# Binder design against an Lrp/AsnC family transcriptional regulator (TACK group)

The most distinctive residue of this site is a phenylalanine on a β-strand, sitting among other nonpolar side chains. Around that greasy patch are a few charged residues and a loop that offers backbone polar groups. The target is an Lrp/AsnC family transcriptional regulator from the TACK group of archaea, possibly a single domain of it. The binder is an 83-residue minibinder that lays two helices, helix 2 and helix 3, across the site.

All structures and outcomes on this page were computed, not measured, and nothing here has been confirmed by experiment.

Target sequence: MTLALACLLAVVEHRRSMDVMKALRSMPEVKDVFMVFGQYDIVVFLEADDYAELTAVSAEINGICGIRKTETLVAG

Starting binder sequence: SKKEEAIKILREIRKKALKQITDPTDRESVTKKIDIIEEAIENAESFRSKKRLVEFLQEALKPIGVDMSPIEDLFEELLKLLQ

Here is the predicted structure of the unmutated complex.
């Protein structure tokens, strides 16, 4: 089984960060989530069956209330 | 310091990996992943966060076809320094 892997970087509204973290952790494609400092506020590790599914999940995440922007880095 | 030493090793990993990568898109992708790790080191992020980012870089290098044998020891040393 070949899985598509990505690292999604997100800027989130300060007051909504915990709600965003809960929403992310409920998604089966989200394998890990970390709070970070600097340009982005969280790092999300994604795993999906293919890159089309990764793109769809990234778009779904970008639409979560409290996320201001995302950048997705695919593994391969 | 350990921070400076870790960044030096990360830059050596960058040098050795990019030596094996000719595709410009792959080179840019690897560079971005390394830049994120460097920023995490500079900002003193948790070891768990830094470790996962380093593992993601390792996961990304293999499908590109990078021979990991000359840089495997560098990754091991980097992770020891990040603890």
């Amino acid at each position: 089984m070949t899985l598509a892997l990505a690292c999604l970087l997100a800027v989130v509204e300060h007051r909504r960060s915990m709600d965003v973290m809960k929403a992310l952790r409920s998604m089966p494609e989200v394998k890990d989530v970390f709070m970070v400092f600097g340009q982005y506020d969280i790092v999300v590790f994604l795993e999906a069956d293919d890159y089309a599914e990764l793109t769809a999940v990234s778009a779904e995440i970008n639409g979560i209330c409290g996320i201001r922007k995302t950048e997705t880095l695919v593994a391969g | 310091s350990k921070k400076e030493e870790a960044i030096k090793i990360l830059r050596e990993i960058r040098k050795k990996a990019l030596k094996q990568i000719t595709d410009p898109t792959d080179r840019e992708s690897v560079t971005k992943k390394i830049d994120i790790i460097e920023e995490a080191i500079e900002n003193a992020e948790s070891f768990r966060s830094k470790k996962r980012l380093v593992e993601f870089l390792q996961e990304a290098l293999k499908p590109i076809g990078v021979d990991m044998s000359p840089i495997e020891d560098l990754f091991e040393e980097l992770l020891k320094l990040l603890q």

The phenylalanine is target Phe45. Its strand neighbors include Leu5, Ala6, Cys7, Phe34, Val43, Leu73 and Val74. Target Asp32 and Glu71 supply negative charge, the loop from Val36 to Gln39 forms one edge, and Ala75 and Gly76 form another. Each trial below was built on the best design so far and compared with it.

## Trial 1: K32W

K32W on the binder: predicted binding was far down versus the best design so far, so the starting design was kept. Lys32 sits in helix 2, where it formed a salt bridge with target Glu71. With tryptophan there, the model no longer settled on a reliable placement for the binder, so no new contacts can be read. A plausible reason is charge: tryptophan is large and neutral, and cannot pair with an acidic residue as lysine does.

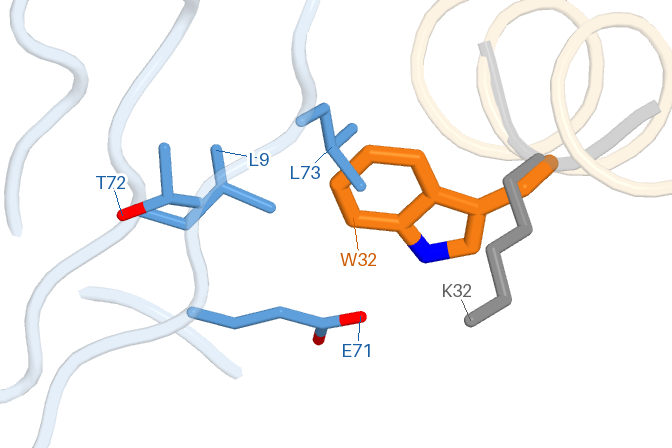
Close-up of K32W laid onto the earlier design's pose, with the old side chain in gray, the new one in orange and target residues, including Glu71 and Leu73, in blue. In every panel, a dashed line is a polar contact in that particular model; some don't hold up in repeat predictions, and the text doesn't count them.

## Trial 2: A60E

With A60E applied, binding to the target was presumably reduced, and the change was not carried forward. Ala60, in helix 3, rested against target Ala75, a small nonpolar contact. The glutamate variant gave no dependable interface. The likely problem is that glutamate puts a longer, charged side chain where two alanines had met.

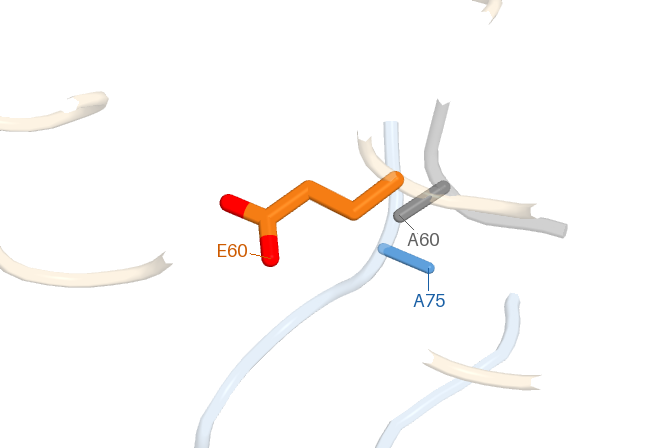
Close-up of A60E beside target Ala75.

## Trial 3: F56K

Introduced into the best design so far, F56K produced a large predicted loss in binding to the target, and the starting design stayed in place. Phe56, in helix 3, had the broadest contact of any binder residue, touching target Leu5, Ala6, Cys7, Phe45, Leu73, Val74 and Ala75. With lysine, the predicted interface could not be trusted. Lysine's positive charge probably suits this nonpolar pocket badly.

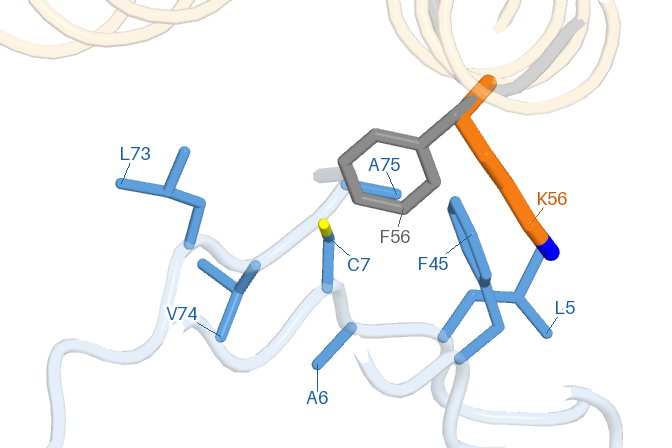
Close-up of F56K laid onto the earlier design's pose, with target residues including Leu5, Cys7, Phe45 and Leu73.

## Trial 4: S49L

Versus the best design so far, the S49L variant was probably much the stronger binder, and it became the new best. Ser49, in helix 3, had touched only target Phe34. Leu49 reached Phe34, Val43 and Phe45, and the likely benefit is a larger nonpolar side chain against nonpolar neighbors. Elsewhere, binder Lys33 gained a hydrogen bond to the backbone of target Gly76, and binder Ile36 gained contacts with Glu71 and Leu73. Binder Glu45 lost its contact with Val36.

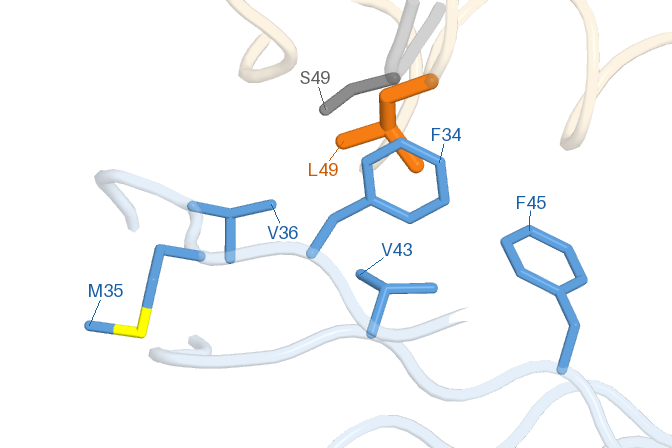
Close-up of S49L near target Phe34, Val43 and Phe45.

## Trial 5: I64Q

For I64Q and binding to the target, the predicted direction was none: the variant ranked about level, and the S49L design was kept. Ile64, in helix 3, lay against target Gly76, and Gln64 made only a marginal contact there. The model also dropped the Lys32 salt bridge with Glu71 and the contact between Lys33 and Leu73. Contacts alone do not explain why those losses carried no visible cost.

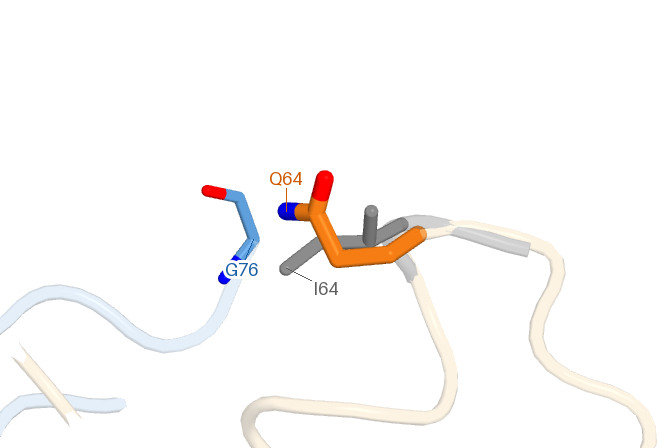
Close-up of I64Q beside target Gly76.

## Trial 6: F56V

F56V on the binder: binding was predicted to be far down versus the best design so far, which remained the S49L design. Phe56 was touching Leu5, Ala6, Cys7, Leu73 and Ala75 of the target. Val56 kept only faint contact with Cys7, Leu73 and Ala75, and the binder's pose shifted. Valine is nonpolar too, so size is the likely issue: it is too small to fill the space the phenylalanine ring had occupied.

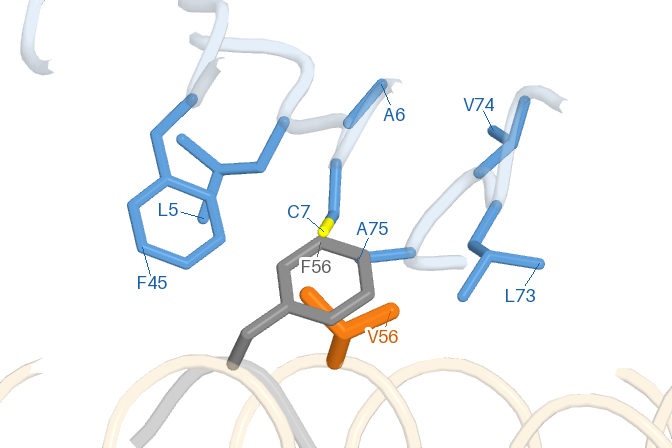
Close-up of F56V among target residues including Leu5, Cys7, Leu73 and Ala75.

## Trial 7: F56Y

With F56Y applied, binding to the target was presumably reduced, though less drastically than with lysine or valine at this position. The change was dropped. Tyr56 kept all the contacts of Phe56, added Phe45, and formed hydrogen bonds to the backbone of Cys7, Leu73 and Ala75. Binder Glu45 regained contact with the target loop, while Lys33, Ile36 and Ile37 each lost a contact. On contacts alone this does not look like a weaker interface. One possible reason is the cost of placing a polar hydroxyl in a mostly nonpolar pocket.

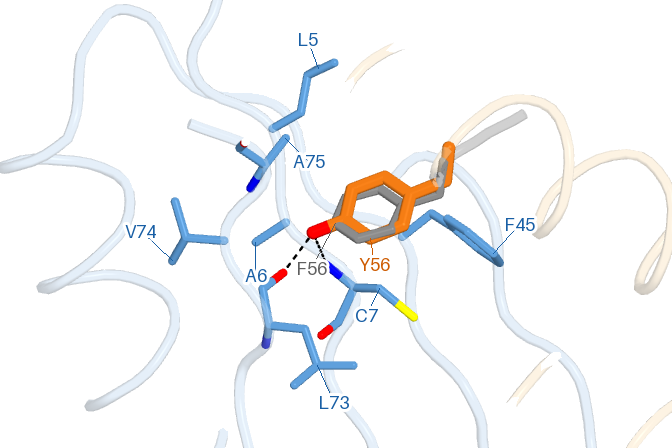
Close-up of F56Y among target residues including Leu5, Cys7, Phe45 and Leu73.

## Trial 8: E59Q

Introduced into the best design so far, E59Q produced no net change in predicted binding to the target, and it was not adopted. Glu59, in helix 3, lay against target Leu5, and Gln59 did the same. The two side chains are nearly the same size and differ mainly in charge, so the negative charge probably matters little beside a nonpolar leucine.

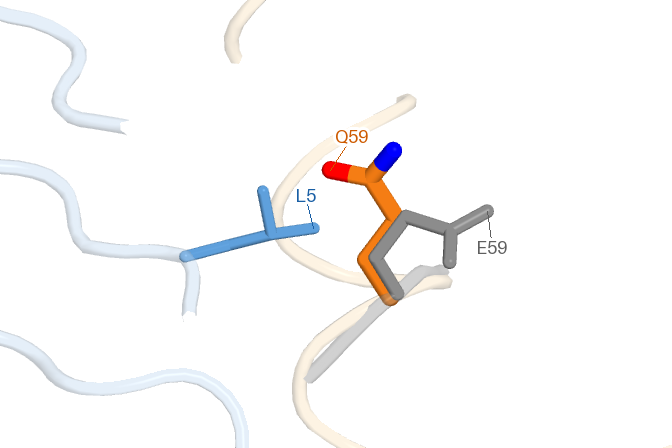
Close-up of E59Q beside target Leu5.

## Trial 9: E39Q

Versus the best design so far, the E39Q variant was probably an equally good binder, and the best design was left as it was. Binder Glu39, in helix 2, touched and hydrogen-bonded target Gln39 in the loop. Binder Gln39 made only slight contact with that residue. The hydrogen bond therefore seems to have contributed little to the predicted binding.

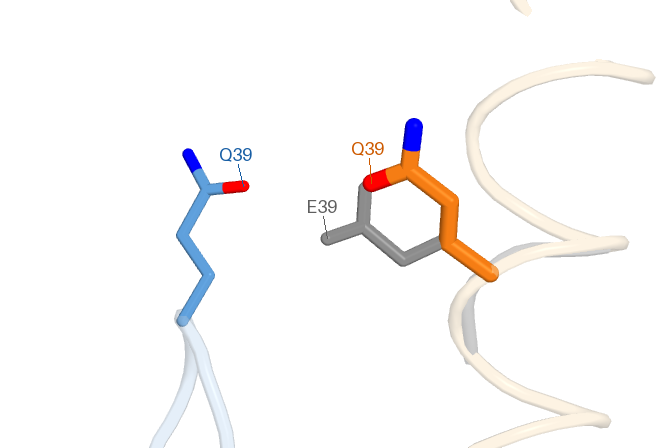
Close-up of E39Q beside target Gln39.

## Trial 10: L49P

For L49P and binding to the target, the predicted direction was steeply downward, and leucine was retained. Leu49 had been in contact with target Phe34, Val43 and Phe45. Pro49 held no lasting contact with the target, the pose shifted, and Lys33, Ile36 and Ile37 each lost a contact as well. The likely reason is that proline fits poorly inside a helix.

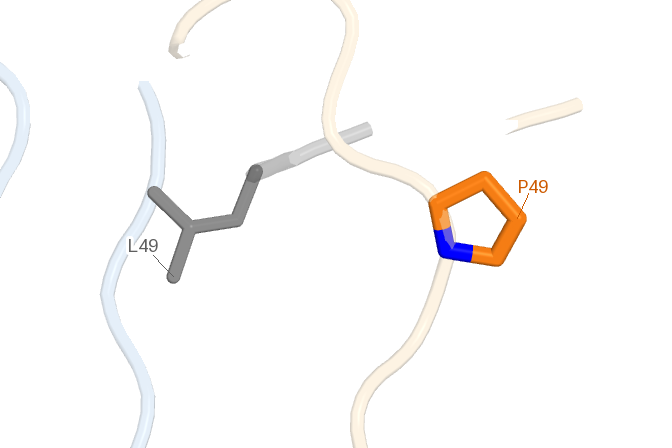
Close-up of L49P, with the old binder laid onto the new pose.

## Trial 11: P63S

P63S on the binder: predicted binding was up versus the best design so far, and the change was carried forward alongside S49L. Pro63, in helix 3, had rested on target Gly76, whereas Ser63 only grazed Ala75 and Gly76. Elsewhere, Glu45 regained Val36 and a hydrogen bond to the backbone of Phe37, and Phe56 gained Val74. Lys33, Ile36 and Ile37 lost the same contacts as in the F56Y trial, so those losses need not be costly. Since the local contact weakened, the gain may come from removing a proline from the helix.

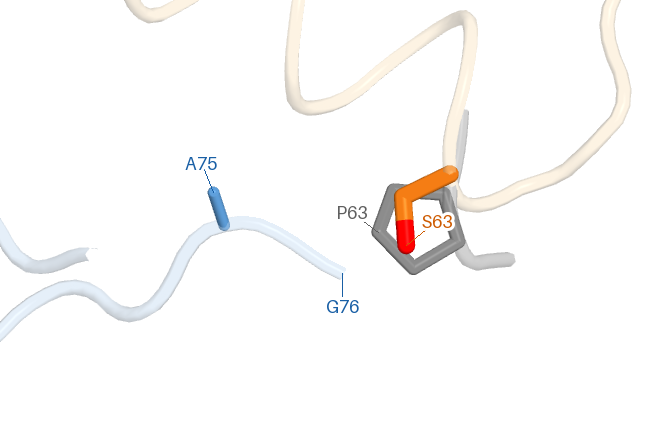
Close-up of P63S beside target Ala75 and Gly76.

## Trial 12: S63L

With S63L applied, binding to the target was presumably maintained, and Ser63 was kept. Leu63 made fuller contact with target Ala75 and Gly76 than serine had, but Phe56 lost its contact with Val74. The extra nonpolar surface brought no predicted advantage, perhaps because these small target residues offer a large side chain little to hold.

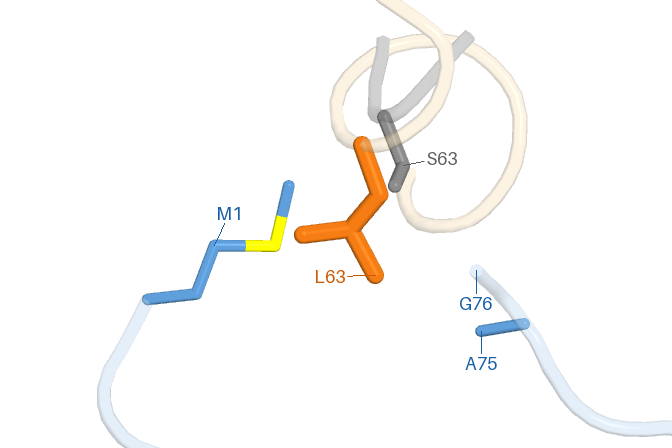
Close-up of S63L near target Met1, Ala75 and Gly76.

## Trial 13: E45A

Introduced into the best design so far, E45A produced a large predicted loss in binding to the target, so glutamate was retained. Glu45 sits in the loop between helices 2 and 3. It touched target Val36 and Phe37 and hydrogen-bonded the backbone of Phe37. Ala45 made no lasting contact. Alanine is probably too short, and lacks the polar group, to replace either interaction.

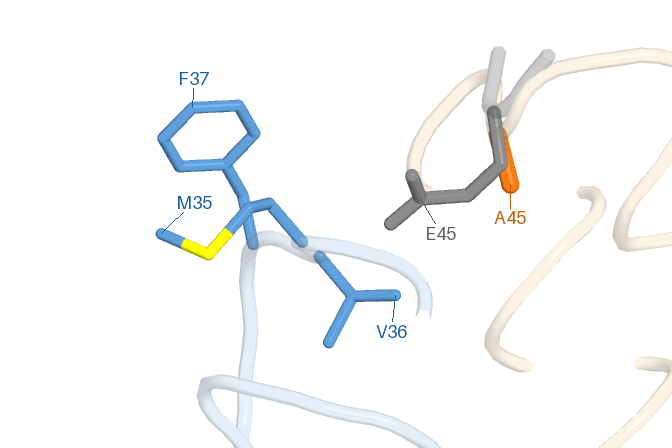
Close-up of E45A near target Met35, Val36 and Phe37.

## Trial 14: E39S

Versus the best design so far, the E39S variant was probably an equally good binder, and the best design did not change. Glu39 by now made only light contact with target Gly38 and Gln39, and Ser39 made none that lasted. Together with E39Q, this suggests that neither charge nor length matters much at this position.

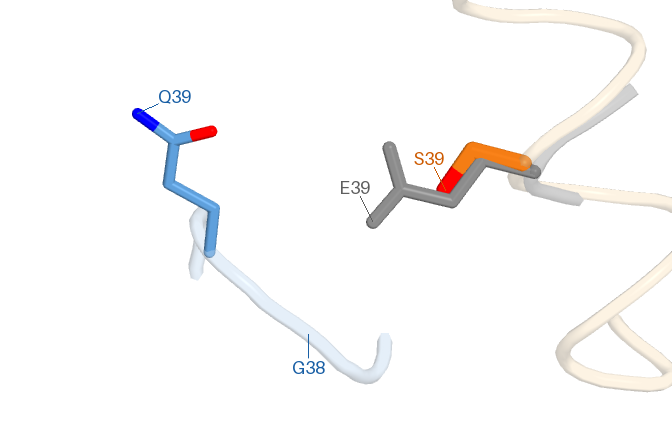
Close-up of E39S near target Gly38 and Gln39.

## Trial 15: L49F

For L49F and binding to the target, the predicted direction was strongly downward, and Leu49 stayed. Phe49 was placed against target Leu5 and Phe45, losing Phe34 and Val43, and the whole binder took up a different pose. Phenylalanine is nonpolar like leucine, so its bulkier ring is the likelier difficulty.

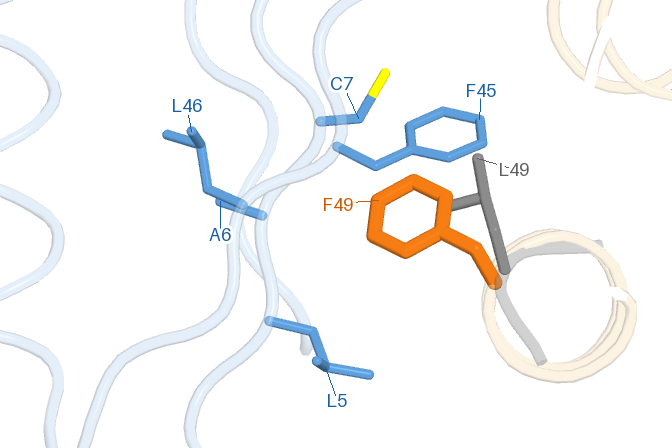
Close-up of L49F, with the old binder laid onto the new pose, near target residues including Leu5 and Phe45.

## Trial 16: R52L

R52L on the binder: binding was predicted to be far down versus the best design so far, and arginine was kept. Arg52, in helix 3, had joined a salt bridge with target Asp32 to contact with Phe45. Leu52 touched Ala75 instead, in a different pose. Leucine can meet nonpolar residues but cannot pair with Asp32, so the lost charge is a reasonable explanation.

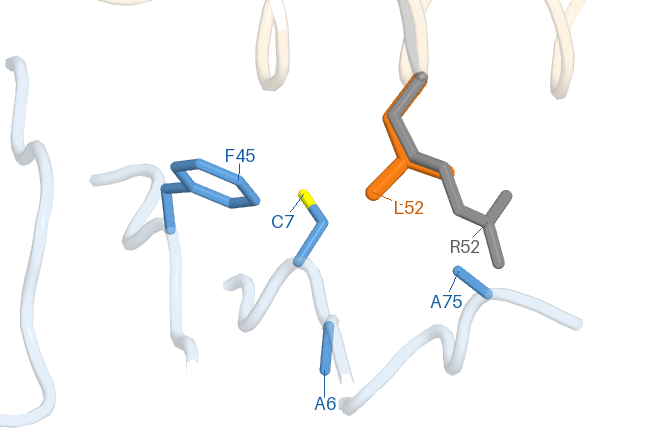
Close-up of R52L, with the old binder laid onto the new pose, near target residues including Phe45 and Ala75.

## Trial 17: A40L

With A40L applied, binding to the target was presumably enhanced, and the change joined S49L and P63S in the new best design. Ala40, in helix 2, had no lasting contact with the target, while Leu40 reached Val36 and Val43. The probable reason is added nonpolar surface against two valines. Glu39 regained its hydrogen bond with target Gln39, but Glu45 lost its contacts with Val36 and Phe37, including the backbone hydrogen bond.

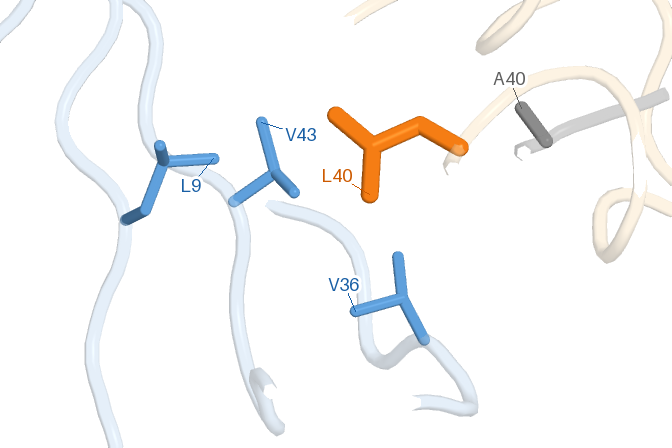
Close-up of A40L near target Leu9, Val36 and Val43.

## Trial 18: A44N

Introduced into the best design so far, A44N produced a predicted loss in binding to the target, and it was set aside. Residue 44 is in the loop after helix 2 and had no steady contact with the target as alanine or as asparagine. Glu45 regained its contacts with Val36 and the Phe37 backbone, and Leu53 gained Cys7. Lys33 lost Leu73, and Leu40 lost Val43. This mixed picture does not explain the result.

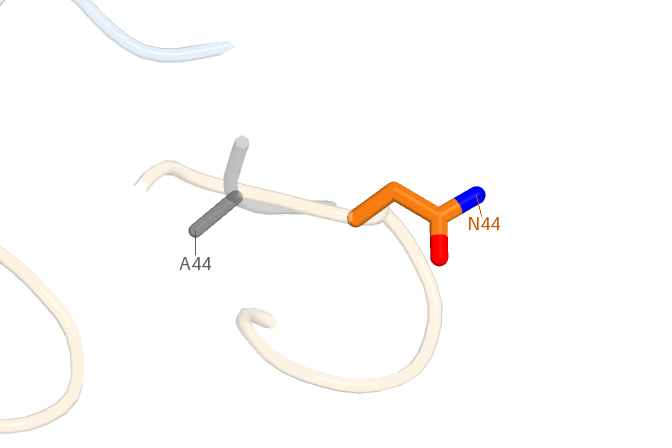
Close-up of A44N in the binder loop.

## Trial 19: N43K

Versus the best design so far, the N43K variant was probably an equally good binder, and it was not adopted. Asn43, near the end of helix 2, made slight contact with target Phe37 and Gly38. Lys43 lay more fully against Phe37, with no predicted benefit.

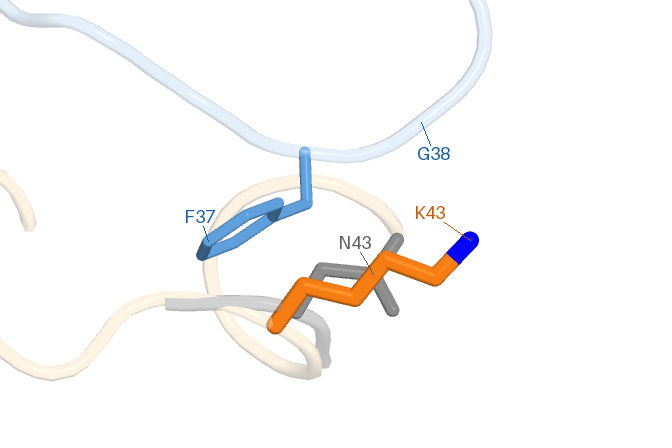
Close-up of N43K near target Phe37 and Gly38.

## The final design

The overall best was the design carrying S49L, P63S and A40L, predicted to bind far better than the starting design.

Final binder sequence: SKKEEAIKILREIRKKALKQITDPTDRESVTKKIDIIEELIENAESFRLKKRLVEFLQEALKSIGVDMSPIEDLFEELLKLLQ

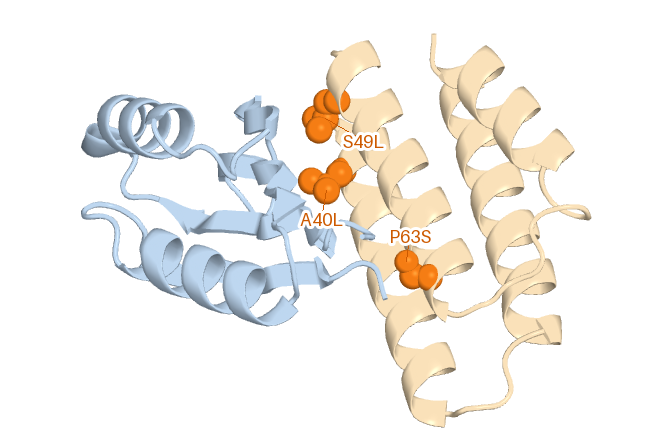
The whole final complex, with the target in pale blue, the binder in pale orange and the side chains that differ from the start shown as orange spheres.

## What this target wants from a binder

The predictions favored a nonpolar core with charge pairs at its rim. At the center, position 56 called for phenylalanine: lysine and valine were far worse there, and tyrosine was worse despite its added hydrogen bonds. Position 49 favored leucine, which met target Phe34 and Phe45. Serine was too slight, while phenylalanine and proline both disturbed the pose. Position 40 favored leucine over alanine, facing Val36 and Val43.

At the rim, the predictions favored keeping Arg52 and Lys32 opposite Asp32 and Glu71. The case for Lys32 is less certain, because its salt bridge disappeared in the I64Q trial at no apparent cost. Position 60 favored a small, uncharged residue beside Ala75.

Glu45 was important when tested, but A40L later improved the prediction even as Glu45 lost its contacts, so its role in the final design is unclear. Position 63 favored serine over proline, and leucine did equally well. Positions 39, 43, 59 and 64 tolerated the changes tried, which leaves them open for adjusting other properties.

The main things to avoid are charge against the nonpolar strands, proline within helix 3, and bulk beyond leucine at position 49. Contact counting is also a poor guide by itself: F56Y gained contacts and ranked worse, while P63S weakened its own contact and ranked better.